# An antibody Fv against Ruegeria dihydrodipicolinate reductase

Target sequence: MRRFALILAAVPTWAMADGFMPLFGDEIRAALAGRELVYEGGARQSFDASGGTVYVTDRPSQGRWSLRGDLFCSLWPPSDLWACYTVASDGERVRFVGQGGDITDGTYAQ

Starting Fv: VH: EVQLVQSGAEVKKPGESLKISCKGSGYTKTGYFIGWVRQMPGKGLEWMGIILPDLGVTRYSPSFQGQVTISADKSITTAYLQWSSLKASDTAMYYCARMGLGVKIKNAHWGQGTLVTVSS VL: DIVMTQTPLSSPVTLGQPASISCRSSQSLLYSNGKNDLYWLQQRPGQPPRLLIYEASNRLSGVPDRFSGSGAGTDFTLKISRVEAEDVGVYYCMQIHLVPLTFGGGTKVEIK

Predicted structure:
């Protein structure tokens, strides 16, 4: 019989000095659904509560978004591969961290 | 001039509920955290948890997870600390503190404290 | 959790003499921006805590220059060059490097 170690969900740790709080599960939905972000360079992205997302540069691109556990994932046709990110916020901005560690910050439009 | 004004002292019995408040003024409503700190009689400071009012997201110290509820109403710049069932061991002074983001932490400000006394 | 250890627990001081308070953290508080996430608080008798020193060595506006902070990494010091009656109280170091935030156990400064 294996010993059962009760693995309590650890309190998420992050550097308070950075000012971004990691978001989990439905917290990510609370940060994105019905909201619009502006990225460096002026691109905009809106997130529909039903899972649609529109990314606008000089022209719009339409995709899908979903939550998978504690990850934000998006799908951009014609690709059929979901890209997933950890998400954090400081209340003014949203930070997406890709699997390779790439960081993309968006600021709430309103 | 940032100000945090806490609700008044409370005298309660074990098993009663309680919700104390921390109302802020004099600062922007976004980009800050509100923290709650306990000081038991004659003891040091203990961090209980924080809330990001912009999103309603909370984080608790492990010692306080499941013991209290931290919430906020950003429309009136007020944070709350709440017990569903008080214990005698909850007798303490409770402080709120406004914590800035990143390098803005130097703007930390403290409420005057709320004394909670729980006894039969 | 980052454990903060303060010494001494009590520092009785003759009026006008210096006081020195040590704070050691269980891991480095140096953040990637080159700043140390260490803060000093003062709690006068019957009052809430107030911030004195941020980022290990920077005095908050309005804090007398007899207070100075120094140190880096895991070892930090708060000094009061000439203790005055109004300096009586308990001093805490606080780390904001990782959640959960943690405090040192406190150092009581009192006039003997």
């Amino acid at each position: 019989m294996r010993r059962f170690a009760l693995i309590l969900a650890a309190v998420p740790t992050w550097a308070m000095a950075d000012g971004f709080m990691p978001l989990f599960g439905d917290e990510i939905r609370a940060a994105l659904a019905g909201r619009e972000l502006v990225y460096e360079g002026g691109a905009r992205q809106s997130f529909d509560a039903s899972g649609g997302t529109v990314y606008v540069t000089d022209r719009p691109s339409q995709g899908r978004w979903s939550l998978r556990g504690d990850l934000f994932c998006s799908l951009w046709p014609p690709s059929d591969l979901w890209a997933c990110y950890t998400v954090a916020s400081d209340g003014e901005r949203v930070r997406f961290v890709g699997q390779g560690g790439d960081i993309t910050d968006g600021t709430y439009a309103q | 001039e940032v100000q945090l004004v806490q609700s008044g002292a409370e005298v309660k019995k074990p098993g009663e509920s309680l919700k104390i408040s921390c109302k802020g003024s004099g600062y922007t409503k976004t980009g800050y955290f509100i923290g709650w700190v306990r000081q038991m009689p004659g003891k040091g400071l203990e961090w209980m948890g924080i809330i990001l009012p912009d999103l309603g997201v909370t984080r608790y110290s492990p010692s306080f997870q499941g013991q209290v509820t931290i919430s906020a109403d950003k429309s009136i710049t007020t944070a709350y600390l709440q017990w569903s069932s008080l214990k005698a061991s909850d007798t303490a002074m409770y402080y709120c503190a406004r914590m800035g983001l990143g390098v803005k932490i130097k703007n930390a400000h403290w409420g005057q404290g709320t004394l909670v006394t729980v006894s039969s | 959790d980052i454990v903060m250890t303060q010494t001494p627990l009590s520092s009785p001081v003759t009026l006008g003499q210096p006081a020195s308070i040590s704070c050691r953290s269980s891991q480095s508080l140096l953040y990637s921006n080159g700043k140390n996430d260490l803060y000093w608080l003062q709690q006068r008798p019957g009052q809430p805590p107030r911030l004195l020193i941020y980022e290990a060595s920077n005095r908050l506006s309005g804090v007398p220059d007899r207070f100075s902070g120094s140190g880096a990494g895991t070892d930090f010091t708060l000094k009061i060059s000439r203790v005055e009656a109004e300096d009586v109280g308990v001093y805490y170091c606080m780390q904001i490097h990782l959640v959960p935030l943690t405090f040192g156990g406190g150092t009581k400064v009192e006039i003997k």

The site combines a largely nonpolar stretch from T13 to F24, a helix bearing E27 and A31, and an acidic loop, D90–G91–E92. Binder residues carry H: or L: for the heavy or light chain, and target residues have no prefix. Numbering is sequential along each chain, not by an antibody scheme. All structures and binding effects here are computed, not measured.

## CDR-L3 and CDR-H2

Trial 1. With L:H97→L, does the binder become less sticky toward the target?

Prediction: No, it becomes stickier, and the swap is kept. Both residues make a backbone-to-backbone hydrogen bond with M16, which needs no particular side chain. Elsewhere, H:I50 loses its packing against M21. These contacts do not explain the gain.

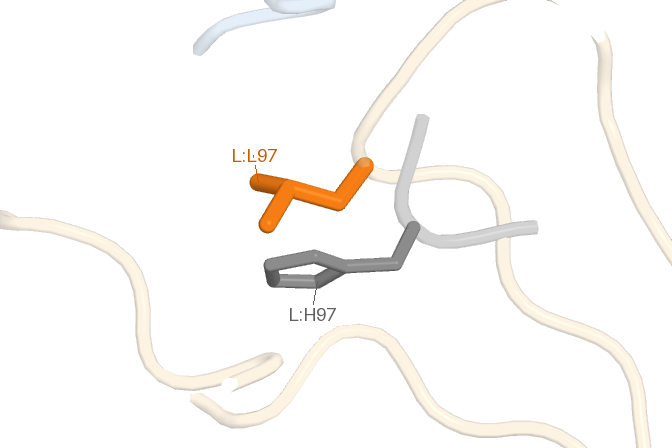
L:H97→L, with no target residue near enough to draw; close-ups show old side chains in gray, new ones in orange and target residues in blue. Dashes in these pictures mark polar contacts in a single prediction; the text counts only contacts that most of the models share.

Trial 2. Is H:L55→V with L:V99→Y better, worse or the same as the best design so far?

Prediction: Worse. The shorter H:V55 keeps A31 but trades L23 for S89 and G91. L:V99 rests against M16, whereas tyrosine finds no steady partner. H:F33 and H:L52 also change partners. Lost nonpolar packing is a plausible cause, though either swap could be responsible.

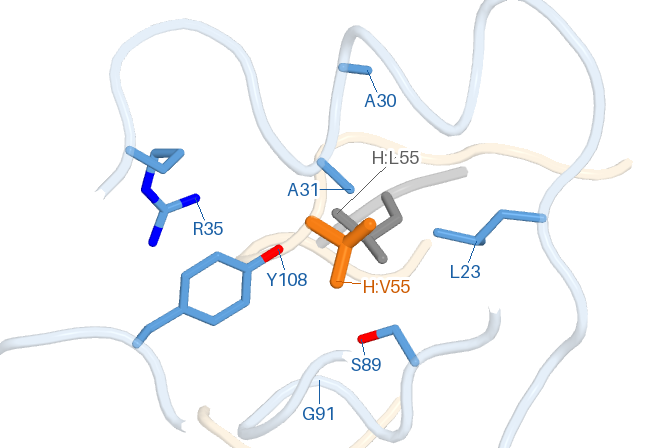
H:L55→V among target L23, A31, S89 and G91.

Trial 3. Does H:D54→S with L:L98→Q help or harm binding?

Prediction: It helps, and both swaps carry forward. Their own contacts loosen, H:54 with G91 and L:98 with T13, while the glutamine also grazes M16. H:T30 gains a hydrogen bond to E92, and H:L55 loses L23. Removing a negative charge near D90 and E92 may ease repulsion, but neither swap is tested alone.

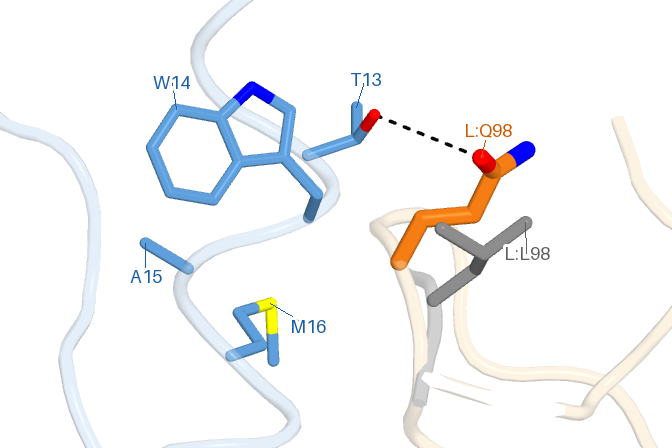
L:L98→Q beside target T13, W14, A15 and M16.

Trial 4. Does L:V99→M make the binder less sticky?

Prediction: No, it is about equally sticky, so valine stays. Methionine lies against W14 in place of M16, perhaps an even trade of nonpolar partners. New packing of H:I50 with M16, H:L101 with D90 and H:I105 with A17 brings no clear benefit.

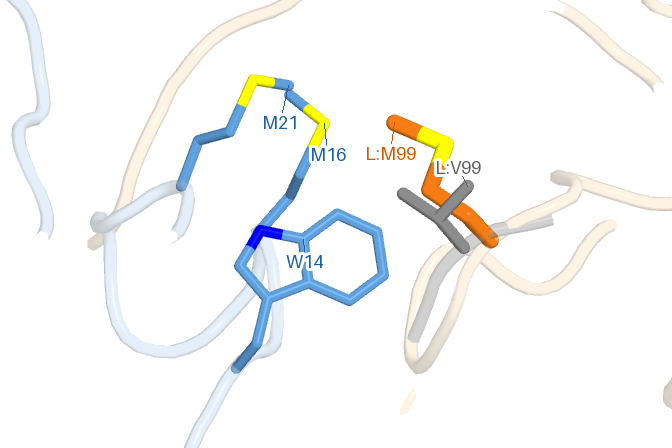
L:V99→M with target W14, M16 and M21.

## The heavy-chain loops and CDR-L3

Trial 5. How does the combination of H:Y32→R, H:L101→Q and L:Q98→H compare with the best design so far?

Prediction: It is worse, and the pose shifts. Where H:Y32 only brushes D90, arginine forms a salt bridge with E92. H:Q101 hydrogen-bonds to D90 but gives up leucine's packing against M16 and G19. L:98 moves its faint contacts to W14 and A15, and H:T30 loses its bond to E92. Polar groups must shed water to pair, so the new bonds may not repay the lost packing, though no swap is isolated.

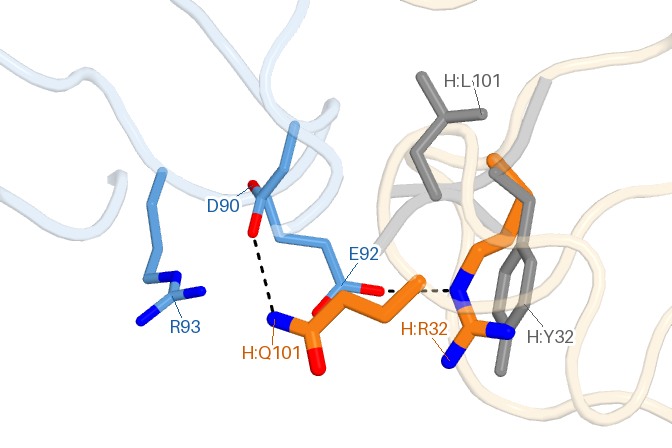
H:L101→Q and H:Y32→R near target D90, E92 and R93, with the old binder laid onto the new pose.

Trial 6. Does H:K29→S with L:I96→G help or harm?

Prediction: Neither, really, and the pair is set aside. H:29 has no steady contact before or after, and L:96 only skims M16 and A17 either way. A new backbone hydrogen bond between H:V103 and A17 may offset the loss of the H:T30 bond to E92 and of H:L101 packing against M16.

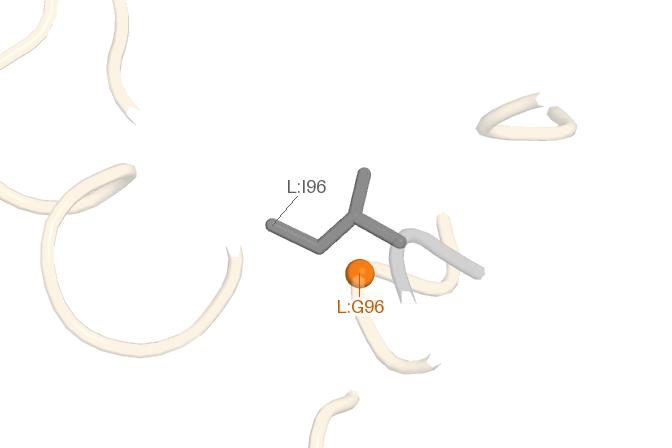
L:I96→G, with no target residue close enough to draw.

Trial 7. With H:V57→H and H:L101→N, does the binder become less sticky?

Prediction: Yes, far less sticky. H:V57 normally covers L23 and E27, and H:L101 covers M16 and G19. The variant cannot be placed reliably, so its contacts are unknown. Making two nonpolar contact residues more polar could undermine either patch or both.

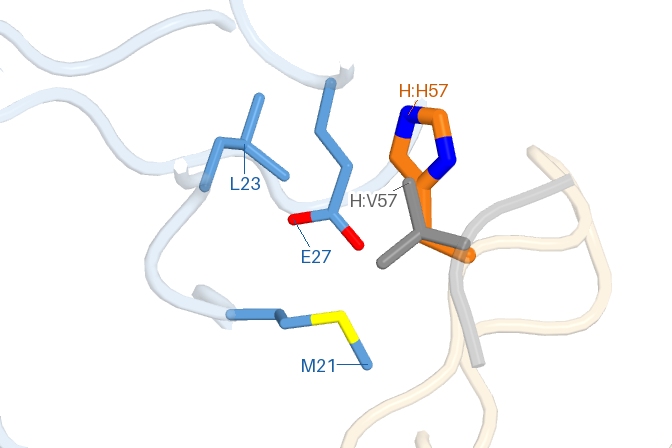
H:V57→H with target M21, L23 and E27.

Trial 8. Are H:K29→S, L:I96→G and L:V99→M together better, worse or the same as the best design so far?

Prediction: Better, and all three are kept. L:M99 packs against M16 as valine does, L:G96 grazes only M16, and H:S29 now brushes E92, while H:T30 loses its bond there. The same swaps change little when split between trials 4 and 6, so they appear to cooperate. Glycine might let the loop settle methionine against M16 instead of W14, but the contacts do not establish this.

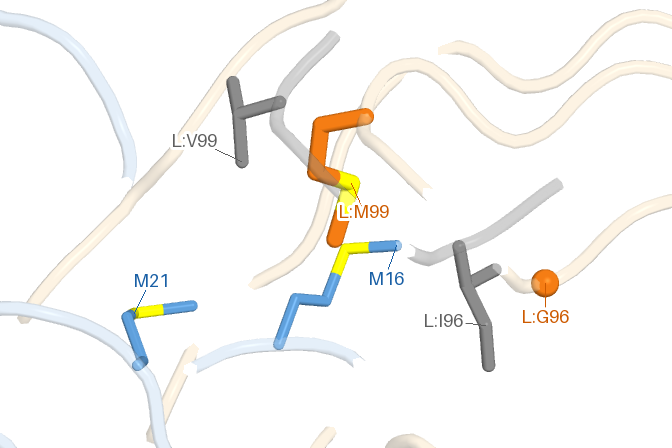
L:V99→M and L:I96→G with target M16 and M21.

Trial 9. Does H:V57→N help or harm binding?

Prediction: It harms binding greatly. Valine's contacts with L23 and E27 give way to a complex too uncertain to interpret. Asparagine is similar in size but polar, suggesting that this position needs a hydrocarbon surface. That also fits the histidine in trial 7.

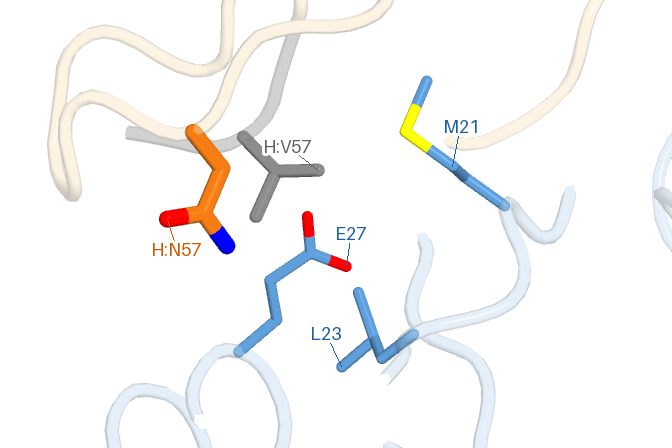
H:V57→N laid onto the earlier design's pose, near target M21, L23 and E27.

## CDR-H1 and CDR-L1

Trial 10. Is the binder less sticky with H:F33→L?

Prediction: Yes, much less sticky. Phenylalanine spans M21 and D90, whereas leucine meets W14. H:L101 loses M16 and M21, and H:G102 loses its backbone hydrogen bond with M16, which now contacts L:D37 and L:Y39. The flat ring probably organizes this region in a way that a branched nonpolar side chain cannot.

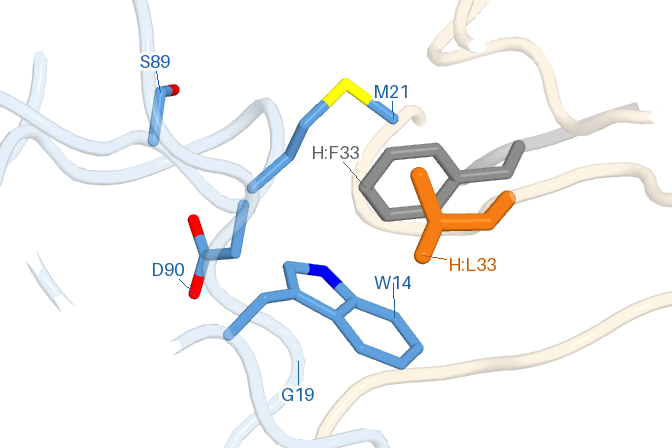
H:F33→L among target W14, G19, M21 and D90.

Trial 11. Are H:S29→K, H:G31→S and L:Y31→F together better, worse or the same as the best design so far?

Prediction: Far worse. Both heavy-chain positions stay in light contact with the acidic loop. L:F31 keeps the ring's packing against W14, A17 and D18 and adds T13, but loses tyrosine's hydrogen bonds to D18 and the W14 backbone. H:L101 also loses G19 and M21, and H:G102 its bond with M16. The missing hydroxyl is a likely cause, though the other swaps may contribute.

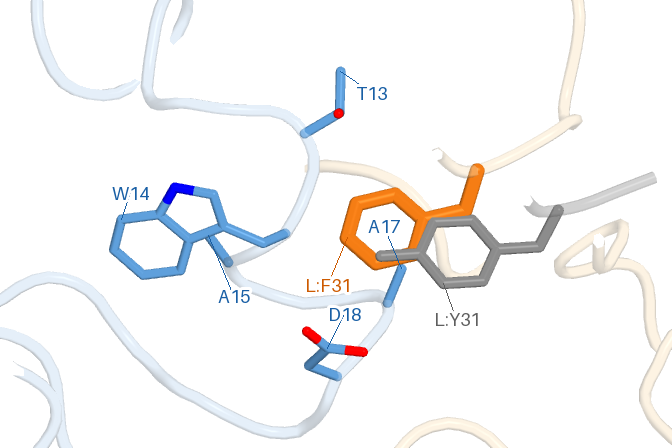
L:Y31→F beside target T13, W14, A17 and D18.

## CDR-H3, CDR-H2 and CDR-L1

Trial 12. Does H:V103→S help or harm?

Prediction: Neither, really, so valine remains. Both side chains only skim A17, which gains a contact with L:D37. With so little contact, polarity here probably matters little.

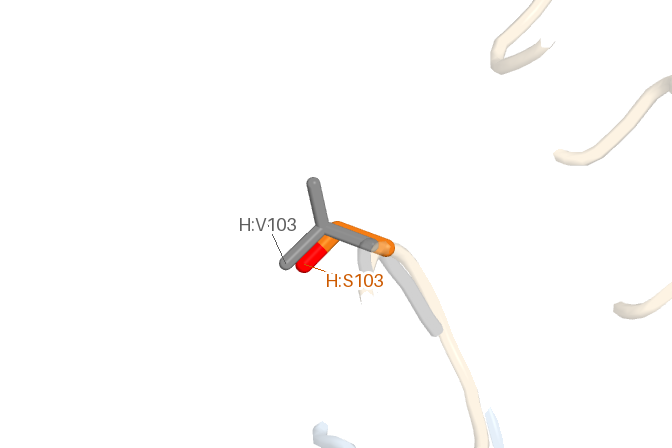
H:V103→S, with no target residue within drawing range.

Trial 13. With H:S54→G and H:L55→H, does the binder become less sticky?

Prediction: Yes, far less sticky. Beforehand, H:S54 just brushes G91, while H:L55 sits against L23 and A31. Afterward, no dependable binding arrangement emerges. Histidine may suit that nonpolar patch poorly, and glycine may loosen the loop; this trial cannot separate the two.

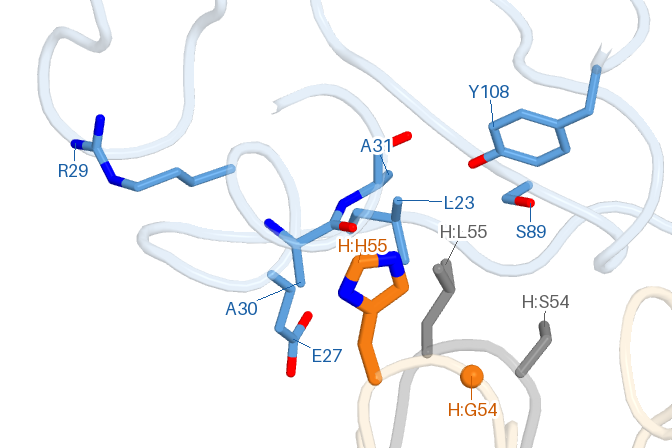
H:L55→H and H:S54→G laid onto the earlier design's pose, near target L23, E27, A30 and A31.

Trial 14. How does the combination of H:L55→Y, H:G102→Y and L:Y31→H compare with the best design so far?

Prediction: It is far worse, with no trustworthy pose from which to read contacts. The swaps put three features at risk: leucine's fit against L23 and A31, glycine's backbone bond with M16, and tyrosine's bonds to W14 and D18. Crowding by the two new tyrosines or loss of the light-chain hydroxyl could be responsible.

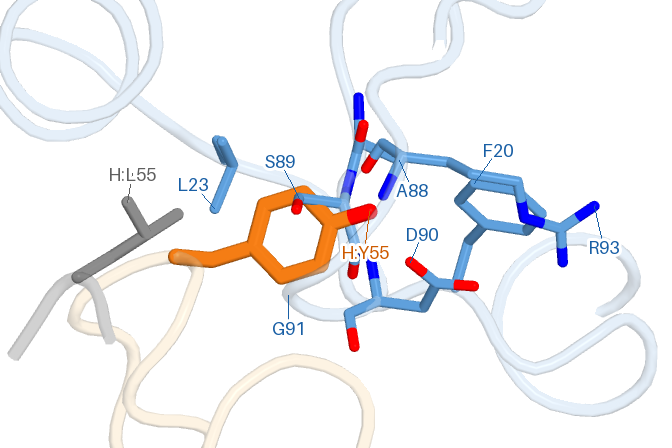
H:L55→Y laid onto the earlier design's pose, near target L23, S89, D90 and G91.

## The whole interface

The best design overall comes from trial 8 and is predicted to bind far better than the start. It carries H:K29→S, H:D54→S, L:I96→G, L:H97→L, L:L98→Q and L:V99→M, and its interface is modelled with confidence.

Final Fv: VH: EVQLVQSGAEVKKPGESLKISCKGSGYTSTGYFIGWVRQMPGKGLEWMGIILPSLGVTRYSPSFQGQVTISADKSITTAYLQWSSLKASDTAMYYCARMGLGVKIKNAHWGQGTLVTVSS VL: DIVMTQTPLSSPVTLGQPASISCRSSQSLLYSNGKNDLYWLQQRPGQPPRLLIYEASNRLSGVPDRFSGSGAGTDFTLKISRVEAEDVGVYYCMQGLQMPLTFGGGTKVEIK

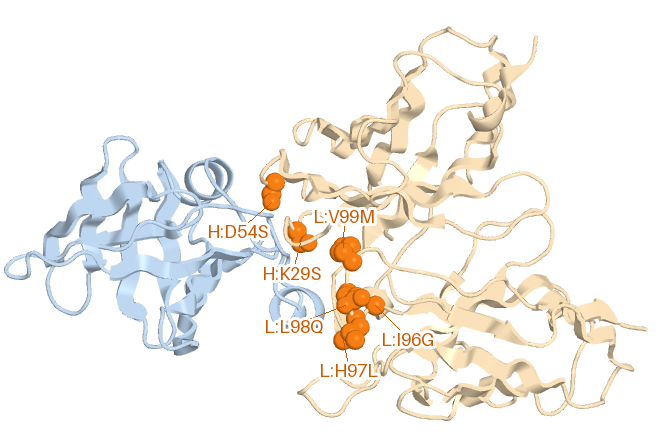
The final complex, with the target pale blue, the binder pale orange and side chains that differ from the start as orange spheres.

The predictions favor nonpolar cover over M16, M21 and L23. The clearest cases, each backed by a single swap, are an aromatic ring at H:33 and a small nonpolar side chain at H:57. Combined swaps also point to leucine at H:55 and H:101, a hydrogen-bonding tyrosine at L:31 and, less firmly, glycine at H:102. H:L52 lies against D90 and G91, while H:R59 packs against M21 and F24, bonds to the P22 backbone and forms a salt bridge with E27, though neither position is varied.

The predictions also favor leucine at L:97, serine at H:54 alongside glutamine at L:98, and methionine at L:99 when accompanied by L:G96 and H:S29. They argue against removing the H:F33 ring or putting polar side chains at H:55, H:57 and H:101, and they suggest caution about trading nonpolar packing for new hydrogen bonds or salt bridges.